# Binding a charged helix with exposed aromatic rings

The site posed a mixed chemical problem. One helical face carried lysine and arginine beside exposed phenylalanines, with acidic residues at its edges, so a binder had to cover nonpolar surface without stranding charges away from water. The target was an HTH iclR-type domain-containing protein from unclassified Candidatus Bathyarchaeota, possibly a single domain of it.

Target sequence: MQVKTMGKLEEVVVSALKNSGEGLTLAEIAEKIGESEKKVFRELRSLFQKGMIDTESRRYKLSKG

Starting antibody Fv: VH: QVQLQQWGAGLLKPSETLSLTCAVYGGSFRNYFSSWIRQPPGKGLEWIGEITHNGRTNYNPSLKSRVTMSVDTSKNQFSLKVSSVTAADTAVYFCARDLKEGYDIGVWGKGTTVTVSS VL: QSVLTQPPSASGTPGQRVSISCSGSSSNTRILDVWWYQQLPGTAPKLLIFDDDKRPSGVPDRFSGSKSGTSASLAISGLRSEDEADYYCAAFLNHNLIVVFGTGTKVTVL

Modelled complex:
């Protein structure tokens, strides 16, 4: 079991990425959660730093670990 | 105040590997991106890449095939290697760190002049 | 390939206002987060503006930043001789975790 320290918006972004398959683009995440691309991007950088997401071809998805 | 010290060899021959190290003093190393930026003589700044304390990296796509960054968390240090150098790699190389967690490149080292002979 | 374009130079006399633009290369290129650096001759760059328009502690309020979707601007009011330097924007552009620096602007105080 693993519980990582996350802010409220980070948790919403993680939730949006669950079951996303190939991952979502920045614009898709922002639209899905109703937030600006700038705010979402900051959360994605923080999640990347924490090892919780990966990025490929401008898509973001949860890390396997 | 957070301060960065950097060092490494300043004169290289073509095809050699550039190797630089940067140490972070007076502040936390965790939860920040650590970066390398270079500036050829008389030219602008070029971002080389960034690394986290747990070793995750993002590199400038134009340099990615030749760049490797690493961290030594026990020493609060991060390093840059650029393989197969040419005269085009002659520049002042700066290490830098975010001002705030996950935000901006705000604290800079003094720079190391690297010259690749012709 | 992503480019942030700045004018190569700008000039003014002491007390004047100088503005420096920073623009993405296409209409599909949005600036997500912009910051600005001053580089005095022979020195490392110094952060002037982060998060589009915020100043770090110790940066005078005569330096101000602004951003609209595809461009950003740095303004220097009350221009002083010590402001003669090179200025760079930097940004995350839409879609990736890659930092792009602007082409640079040399500010001359006449």
């Amino acid at each position: 079991m693993q519980v990582k320290t996350m802010g409220k918006l980070e948790e919403v972004v993680v939730s949006a990425l669950k079951n996303s398959g190939e991952g979502l683009t920045l614009a898709e995440i922002a639209e899905k959660i109703g937030e600006s691309e700038k705010k979402v991007f900051r959360e994605l950088r923080s999640l990347f730093q924490k090892g919780m997401i990966d990025t490929e071809s401008r898509r973001y998805k949860l890390s396997k670990g | 105040q957070v301060q960065l010290q950097q060092w490494g060899a300043g004169l290289l021959k073509p095809s050699e590997t550039l190797s630089l190290t940067c140490a972070v003093y007076g502040g936390s190393f965790r939860n920040y991106f650590s970066s390398w930026i270079r500036q050829p003589p008389g030219k602008g700044l070029e971002w080389i890449g960034e690394i986290t304390h747990n070793g995750r990296t993002n590199y400038n796509p134009s340099l990615k095939s030749r760049v490797t960054m690493s961290v030594d968390t026990s020493k609060n240090q991060f390093s840059l290697k650029v393989s197969s150098v040419t005269a085009a790699d002659t520049a002042v190389y700066f290490c830098a760190r975010d001002l705030k967690e996950g935000y901006d490149i705000g604290v800079w080292g003094k720079g190391t002049t690297v010259t690749v002979s012709s | 390939q992503s480019v942030l374009t700045q004018p190569p130079s700008a000039s003014g006399t002491p007390g004047q206002r100088v503005s420096i633009s920073c623009s993405g290369s296409s209409s599909n290129t949005r600036i997500l987060d912009v910051w600005w650096y001053q580089q005095l001759p022979g020195t490392a760059p110094k952060l002037l503006i982060f998060d589009d328009d915020k100043r770090p502690s110790g940066v005078p309020d005569r330096f101000s930043g602004s951003k609209s979707g595809t461009s950003a601007s740095l303004a220097i009011s009350g221009l002083r001789s010590e402001d003669e330097a090179d200025y760079y924007c930097a940004a995350f552009l839409n879609h990736n975790l890659i930092v792009v620096f602007g082409t640079g602007t040399k500010v001359t105080v006449l």

Nothing was measured in an assay, and all structures and effects on binding were model predictions. H: and L: mark the antibody's heavy and light chains, each numbered sequentially, while target residues have no prefix. Each mutant was built on the running best, initially the starting Fv, and its swaps were kept only if predicted binding improved.

## The light chain along the target helix

The first mutant combined L:D51->T and L:F92->Y. The aspartate had formed salt bridges with K38 and R42, and the phenylalanine had rested against F41 and R45. Predicted binding strength was lower than for the running best. The tyrosine kept the packing and hydrogen-bonded to R45, but the threonine only grazed K38 and R42. Losing the charge probably outweighed the gains, which included an H:D98 salt bridge to R45.

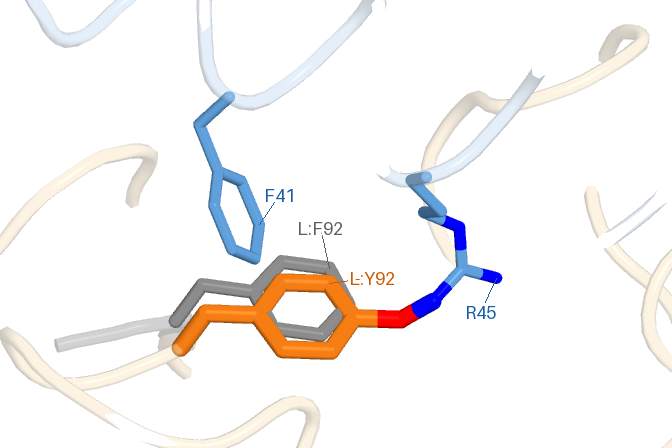
L:F92->Y beside F41 and R45, with the old side chain gray, the new one orange and target residues blue. Dashes in these pictures mark polar contacts in a single prediction; only those that persist from model to model count as bonds in the text.

Next, L:D51->I replaced the same aspartate, while H:Y103->W enlarged a ring that had skimmed R42. With these swaps, the modelled complex was weaker. The tryptophan lay against R42 and H:E101 paired with K4, but isoleucine could form no salt bridges. Both mutants thus suggested that K38 and R42 favored an acidic partner.

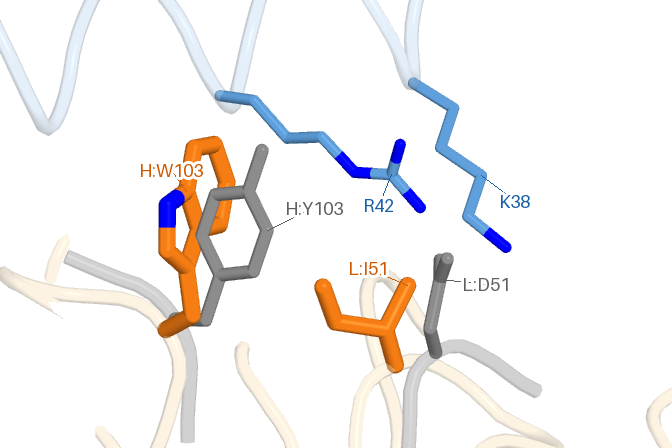
L:D51->I and H:Y103->W with target K38 and R42.

H:N58->M, L:L32->W and L:D33->W all added bulk. The asparagine had touched F48, the leucine had covered L26, E37 and F41, and the aspartate had brushed K38 and R42. Predicted binding worsened. The methionine reached F48 and T55 and both tryptophans settled on the helix, but L:D51 lost its bridge to K38. The large rings may have disturbed the charge pairing nearby.

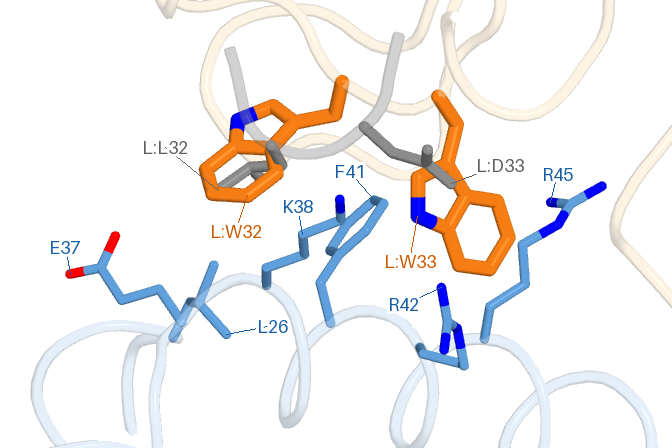
L:L32->W and L:D33->W with target L26, E37, K38, F41, R42 and R45.

## CDR-H2 and CDR-L3 around F48

H:R56->K came with L:D52->M and L:F92->L. The arginine had hydrogen-bonded to the backbone of F48 and I53, leaned on F48 and G51, and paired with D54. L:D52 had paired with K38, and L:F92 had covered F41 and R45. The target was predicted to be bound worse than by the running best.

Lysine retained G51 and D54 and bonded to S63, but lost the backbone bonds, which suit arginine's broad, flat array of hydrogen-bond donors. That was a plausible cost, although the methionine also let go of K38 and the leucine offered F41 and R45 less surface.

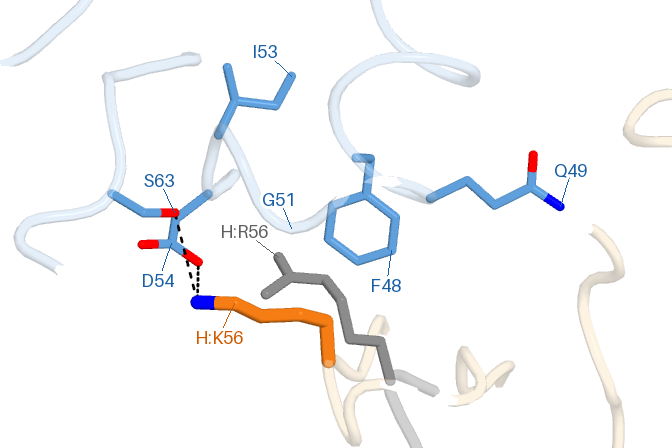
H:R56->K with target F48, G51, I53, D54 and S63.

Another mutant carried H:E50->W, L:H95->T and L:L97->Y. The glutamate had formed a salt bridge with R45, the histidine had touched R58, and the leucine had met F41, R45 and F48. Computed binding strength fell below that of the running best. The threonine made a backbone hydrogen bond with R58 and the tyrosine lay against F41 and Y60, while the tryptophan hardly reached F48. Depriving R45 of its countercharge was a likely cause.

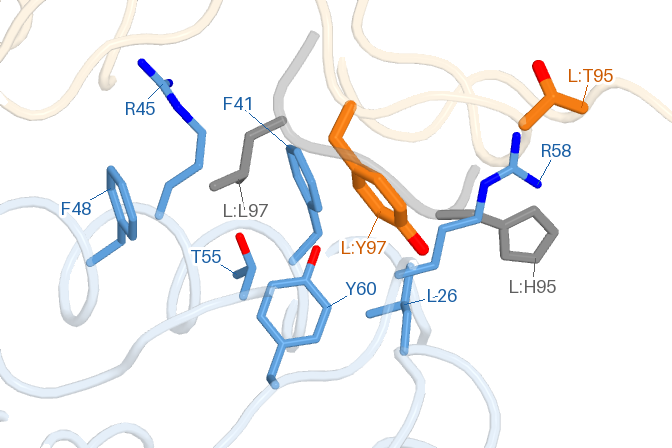
L:L97->Y and L:H95->T with target F41, R45, F48, R58 and Y60.

H:F33->E and H:R56->L replaced a ring lying on R45, F48 and Q49 and the arginine that held D54 and the nearby backbone. The complex was predicted to be far weaker. No reliable pose emerged, so the new contacts were unknown. Removing aromatic packing and hydrogen bonds together may have undone the hold around F48.

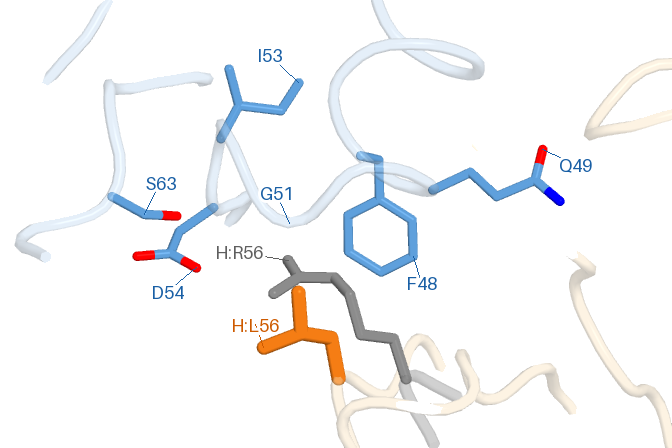
H:R56->L with target F48, G51, I53 and D54.

H:R56->S shortened that same arginine, while L:L32->R put a charge where leucine had met L26, E37 and F41. Predicted binding worsened sharply, and the antibody could not be placed with confidence. Serine presumably lacked the reach for the old bonds, and the new arginine may have suited its partly nonpolar patch poorly.

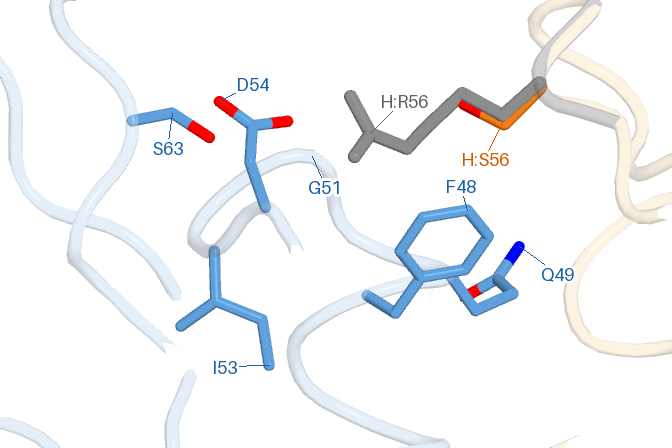
H:R56->S laid onto the earlier design's pose, with target F48, G51, I53 and D54.

H:R56->K and L:F92->L returned, now with L:L97->K. The old residues had together covered F41, R45 and F48 and held D54. The target was expected to be bound far worse than by the running best, and the pose was too uncertain to read. Altering several neighboring supports at once may have been the trouble, but no single swap could be blamed.

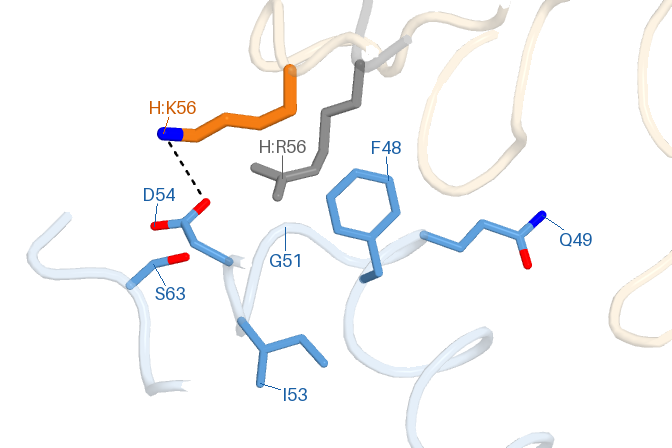
H:R56->K with target F48, Q49, I53 and D54.

H:R56->T and H:N58->V changed two neighbors of F48, and L:N96->Y replaced a residue in faint contact with F41, R58 and Y60. Modelled binding strength was lower than for the running best. Threonine and valine both still touched F48, and the tyrosine packed against R58 and hydrogen-bonded to it. Packing on F48 apparently could not replace the arginine's polar bonds.

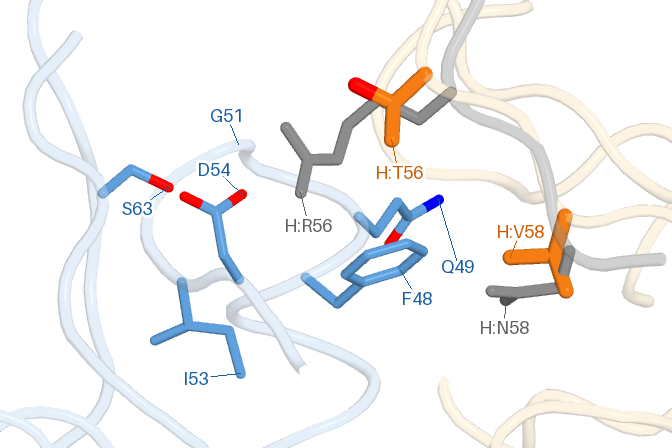
H:R56->T and H:N58->V with target F48, G51, I53 and D54.

## Around Q49 and across to the light chain

H:T52->E, L:L32->V and L:F92->Y were tried together. The threonine had touched Q49, while the leucine and phenylalanine had shared F41. The computed complex was much weaker, with no dependable pose to explain why. A charge beside Q49 or reduced cover of F41 could have contributed.

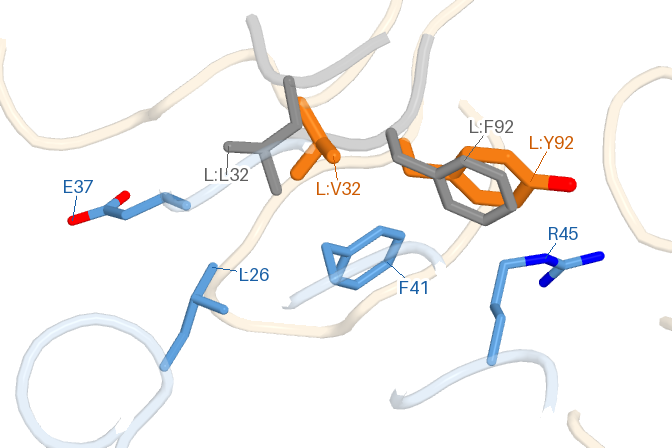
L:L32->V and L:F92->Y laid onto the earlier design's pose, with target L26, E37, F41 and R45.

H:N31->G and L:D52->S removed an asparagine that had grazed Q49 and an aspartate paired with K38. Predicted binding held about level, so the starting Fv remained the running best. Glycine stayed at the fringe of Q49, and serine found no lasting partner. The L:D52 salt bridge seemed dispensable, perhaps because L:D51 also served K38.

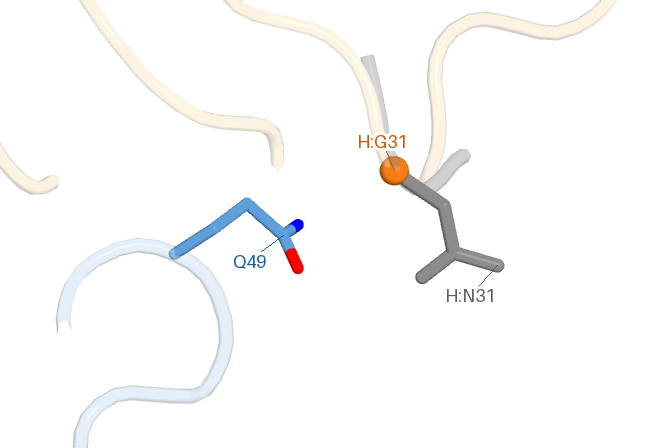
H:N31->G beside target Q49.

H:F33->Y added a hydroxyl to the ring on R45, F48 and Q49, and H:Y103->F took one from the ring skimming R42. The target was predicted to be bound better than by the running best, and both swaps were carried forward.

H:Y33 preserved the packing and added hydrogen bonds to the backbone of R45 and Q49, whereas H:F103 made no stable contact. The added hydroxyl was the more obvious explanation, though neither swap was tested alone.

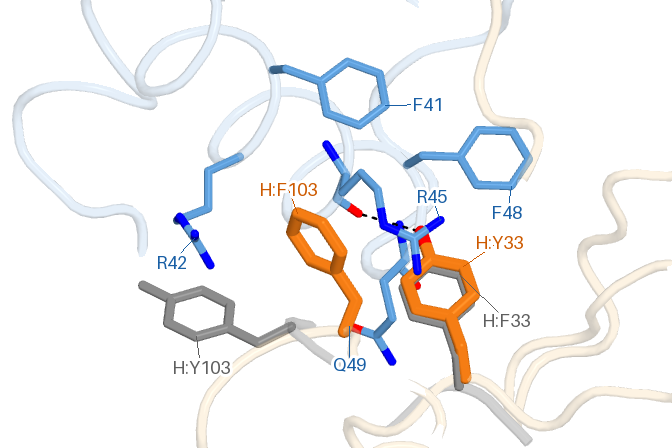
H:F33->Y and H:Y103->F with target F41, R42, R45, F48 and Q49.

## The CDR3 loops and the surface near R58

On this background came H:N31->G, L:N96->D and L:L97->K. H:N31 had brushed Q49, L:N96 had rested on R58, and L:L97 had contacted F41, R45, F48, T55 and Y60. Predicted binding improved, and all three swaps entered the running best.

The lysine touched T55 and hydrogen-bonded to it, while the glycine and aspartate made only glancing contacts. Elsewhere, H:F103 reached S46 and L:H95 gained a backbone hydrogen bond with R58, although H:H53 lost its bond to Q49. The new polar contacts may have repaid the lost packing. The same lysine had appeared in a much poorer mutant alongside H:R56->K and L:F92->L, so the accompanying residues evidently mattered.

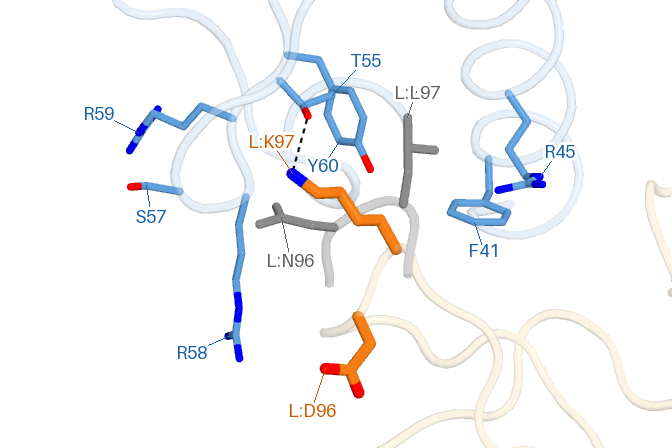
L:L97->K and L:N96->D with target F41, R45, T55, R58 and Y60.

H:S34->L and H:E101->R changed residues with no steady hold on the target, while L:H95->S replaced a histidine packed against and hydrogen-bonded to R58. Predicted binding strength was far below that of the running best. Without a trustworthy pose, lost R58 contacts could not be distinguished from distorted loops or repulsion between the added arginine and the basic helix.

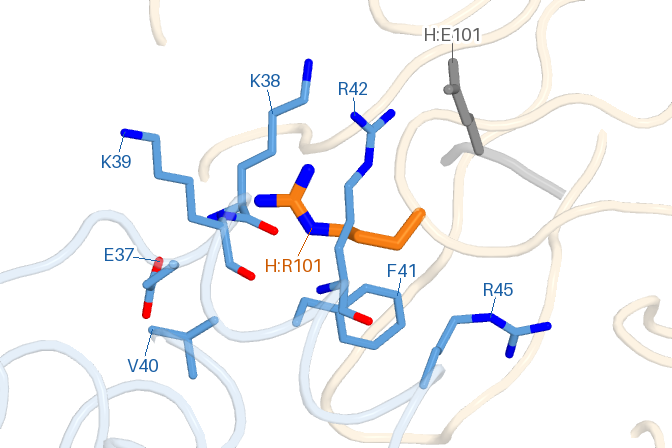
H:E101->R laid onto the earlier design's pose, with target K38, F41, R42 and R45.

H:D104->A and L:V99->Y altered an aspartate just within reach of R42 and a valine with no persistent target contact. The modelled complex was weaker. The tyrosine hydrogen-bonded to R58 and the alanine had no steady partner, but the antibody sat in a different pose. The original residues may have helped to shape the loops.

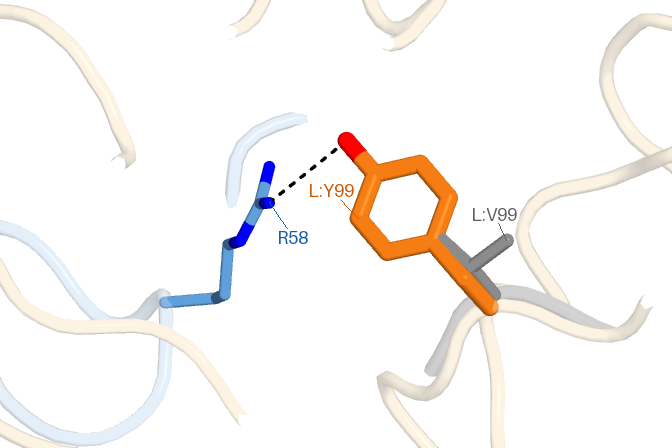
L:V99->Y near target R58, with the old binder laid onto the new pose.

## The interface as a whole

The overall best design carried H:N31->G, H:F33->Y, H:Y103->F, L:N96->D and L:L97->K. It was predicted to bind far better than the start, with moderate confidence in the modelled interface.

Final sequence: VH: QVQLQQWGAGLLKPSETLSLTCAVYGGSFRGYYSSWIRQPPGKGLEWIGEITHNGRTNYNPSLKSRVTMSVDTSKNQFSLKVSSVTAADTAVYFCARDLKEGFDIGVWGKGTTVTVSS VL: QSVLTQPPSASGTPGQRVSISCSGSSSNTRILDVWWYQQLPGTAPKLLIFDDDKRPSGVPDRFSGSKSGTSASLAISGLRSEDEADYYCAAFLNHDKIVVFGTGTKVTVL

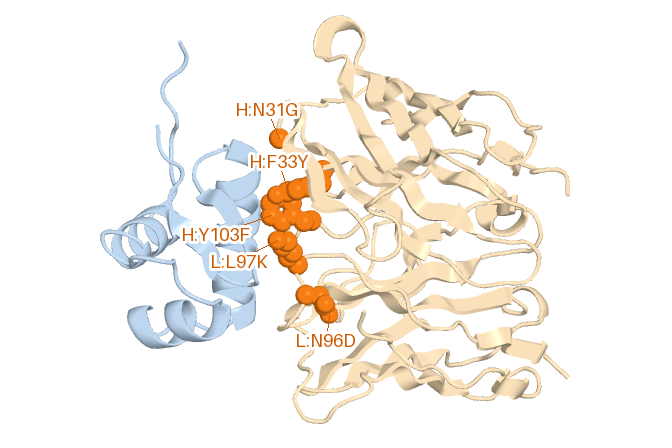
The final complex, with the target pale blue, the binder pale orange and side chains that differ from the start as orange spheres.

The predictions favored acids facing the basic helix, notably L:D51 at K38 and R42 and H:E50 at R45. They favored nonpolar cover for F41 from L:L32 and L:F92, and a tyrosine at H:33 that lay on R45, F48 and Q49 while bonding to the R45 backbone. H:F103 ended up against R42, R45 and S46, and the polar L:H95 and L:K97 engaged R58 and T55. Arginine was preferred at H:56, where it joined backbone hydrogen bonds to a salt bridge with D54, and every mutant lacking it fared worse.

Because swaps always came in groups, these assignments remained inferences. Within that limit, the predictions argued against neutralizing L:D51 or H:E50, replacing H:R56, or crowding CDR-L1 with large rings, since new contacts did not make up for disturbing those central charge pairs.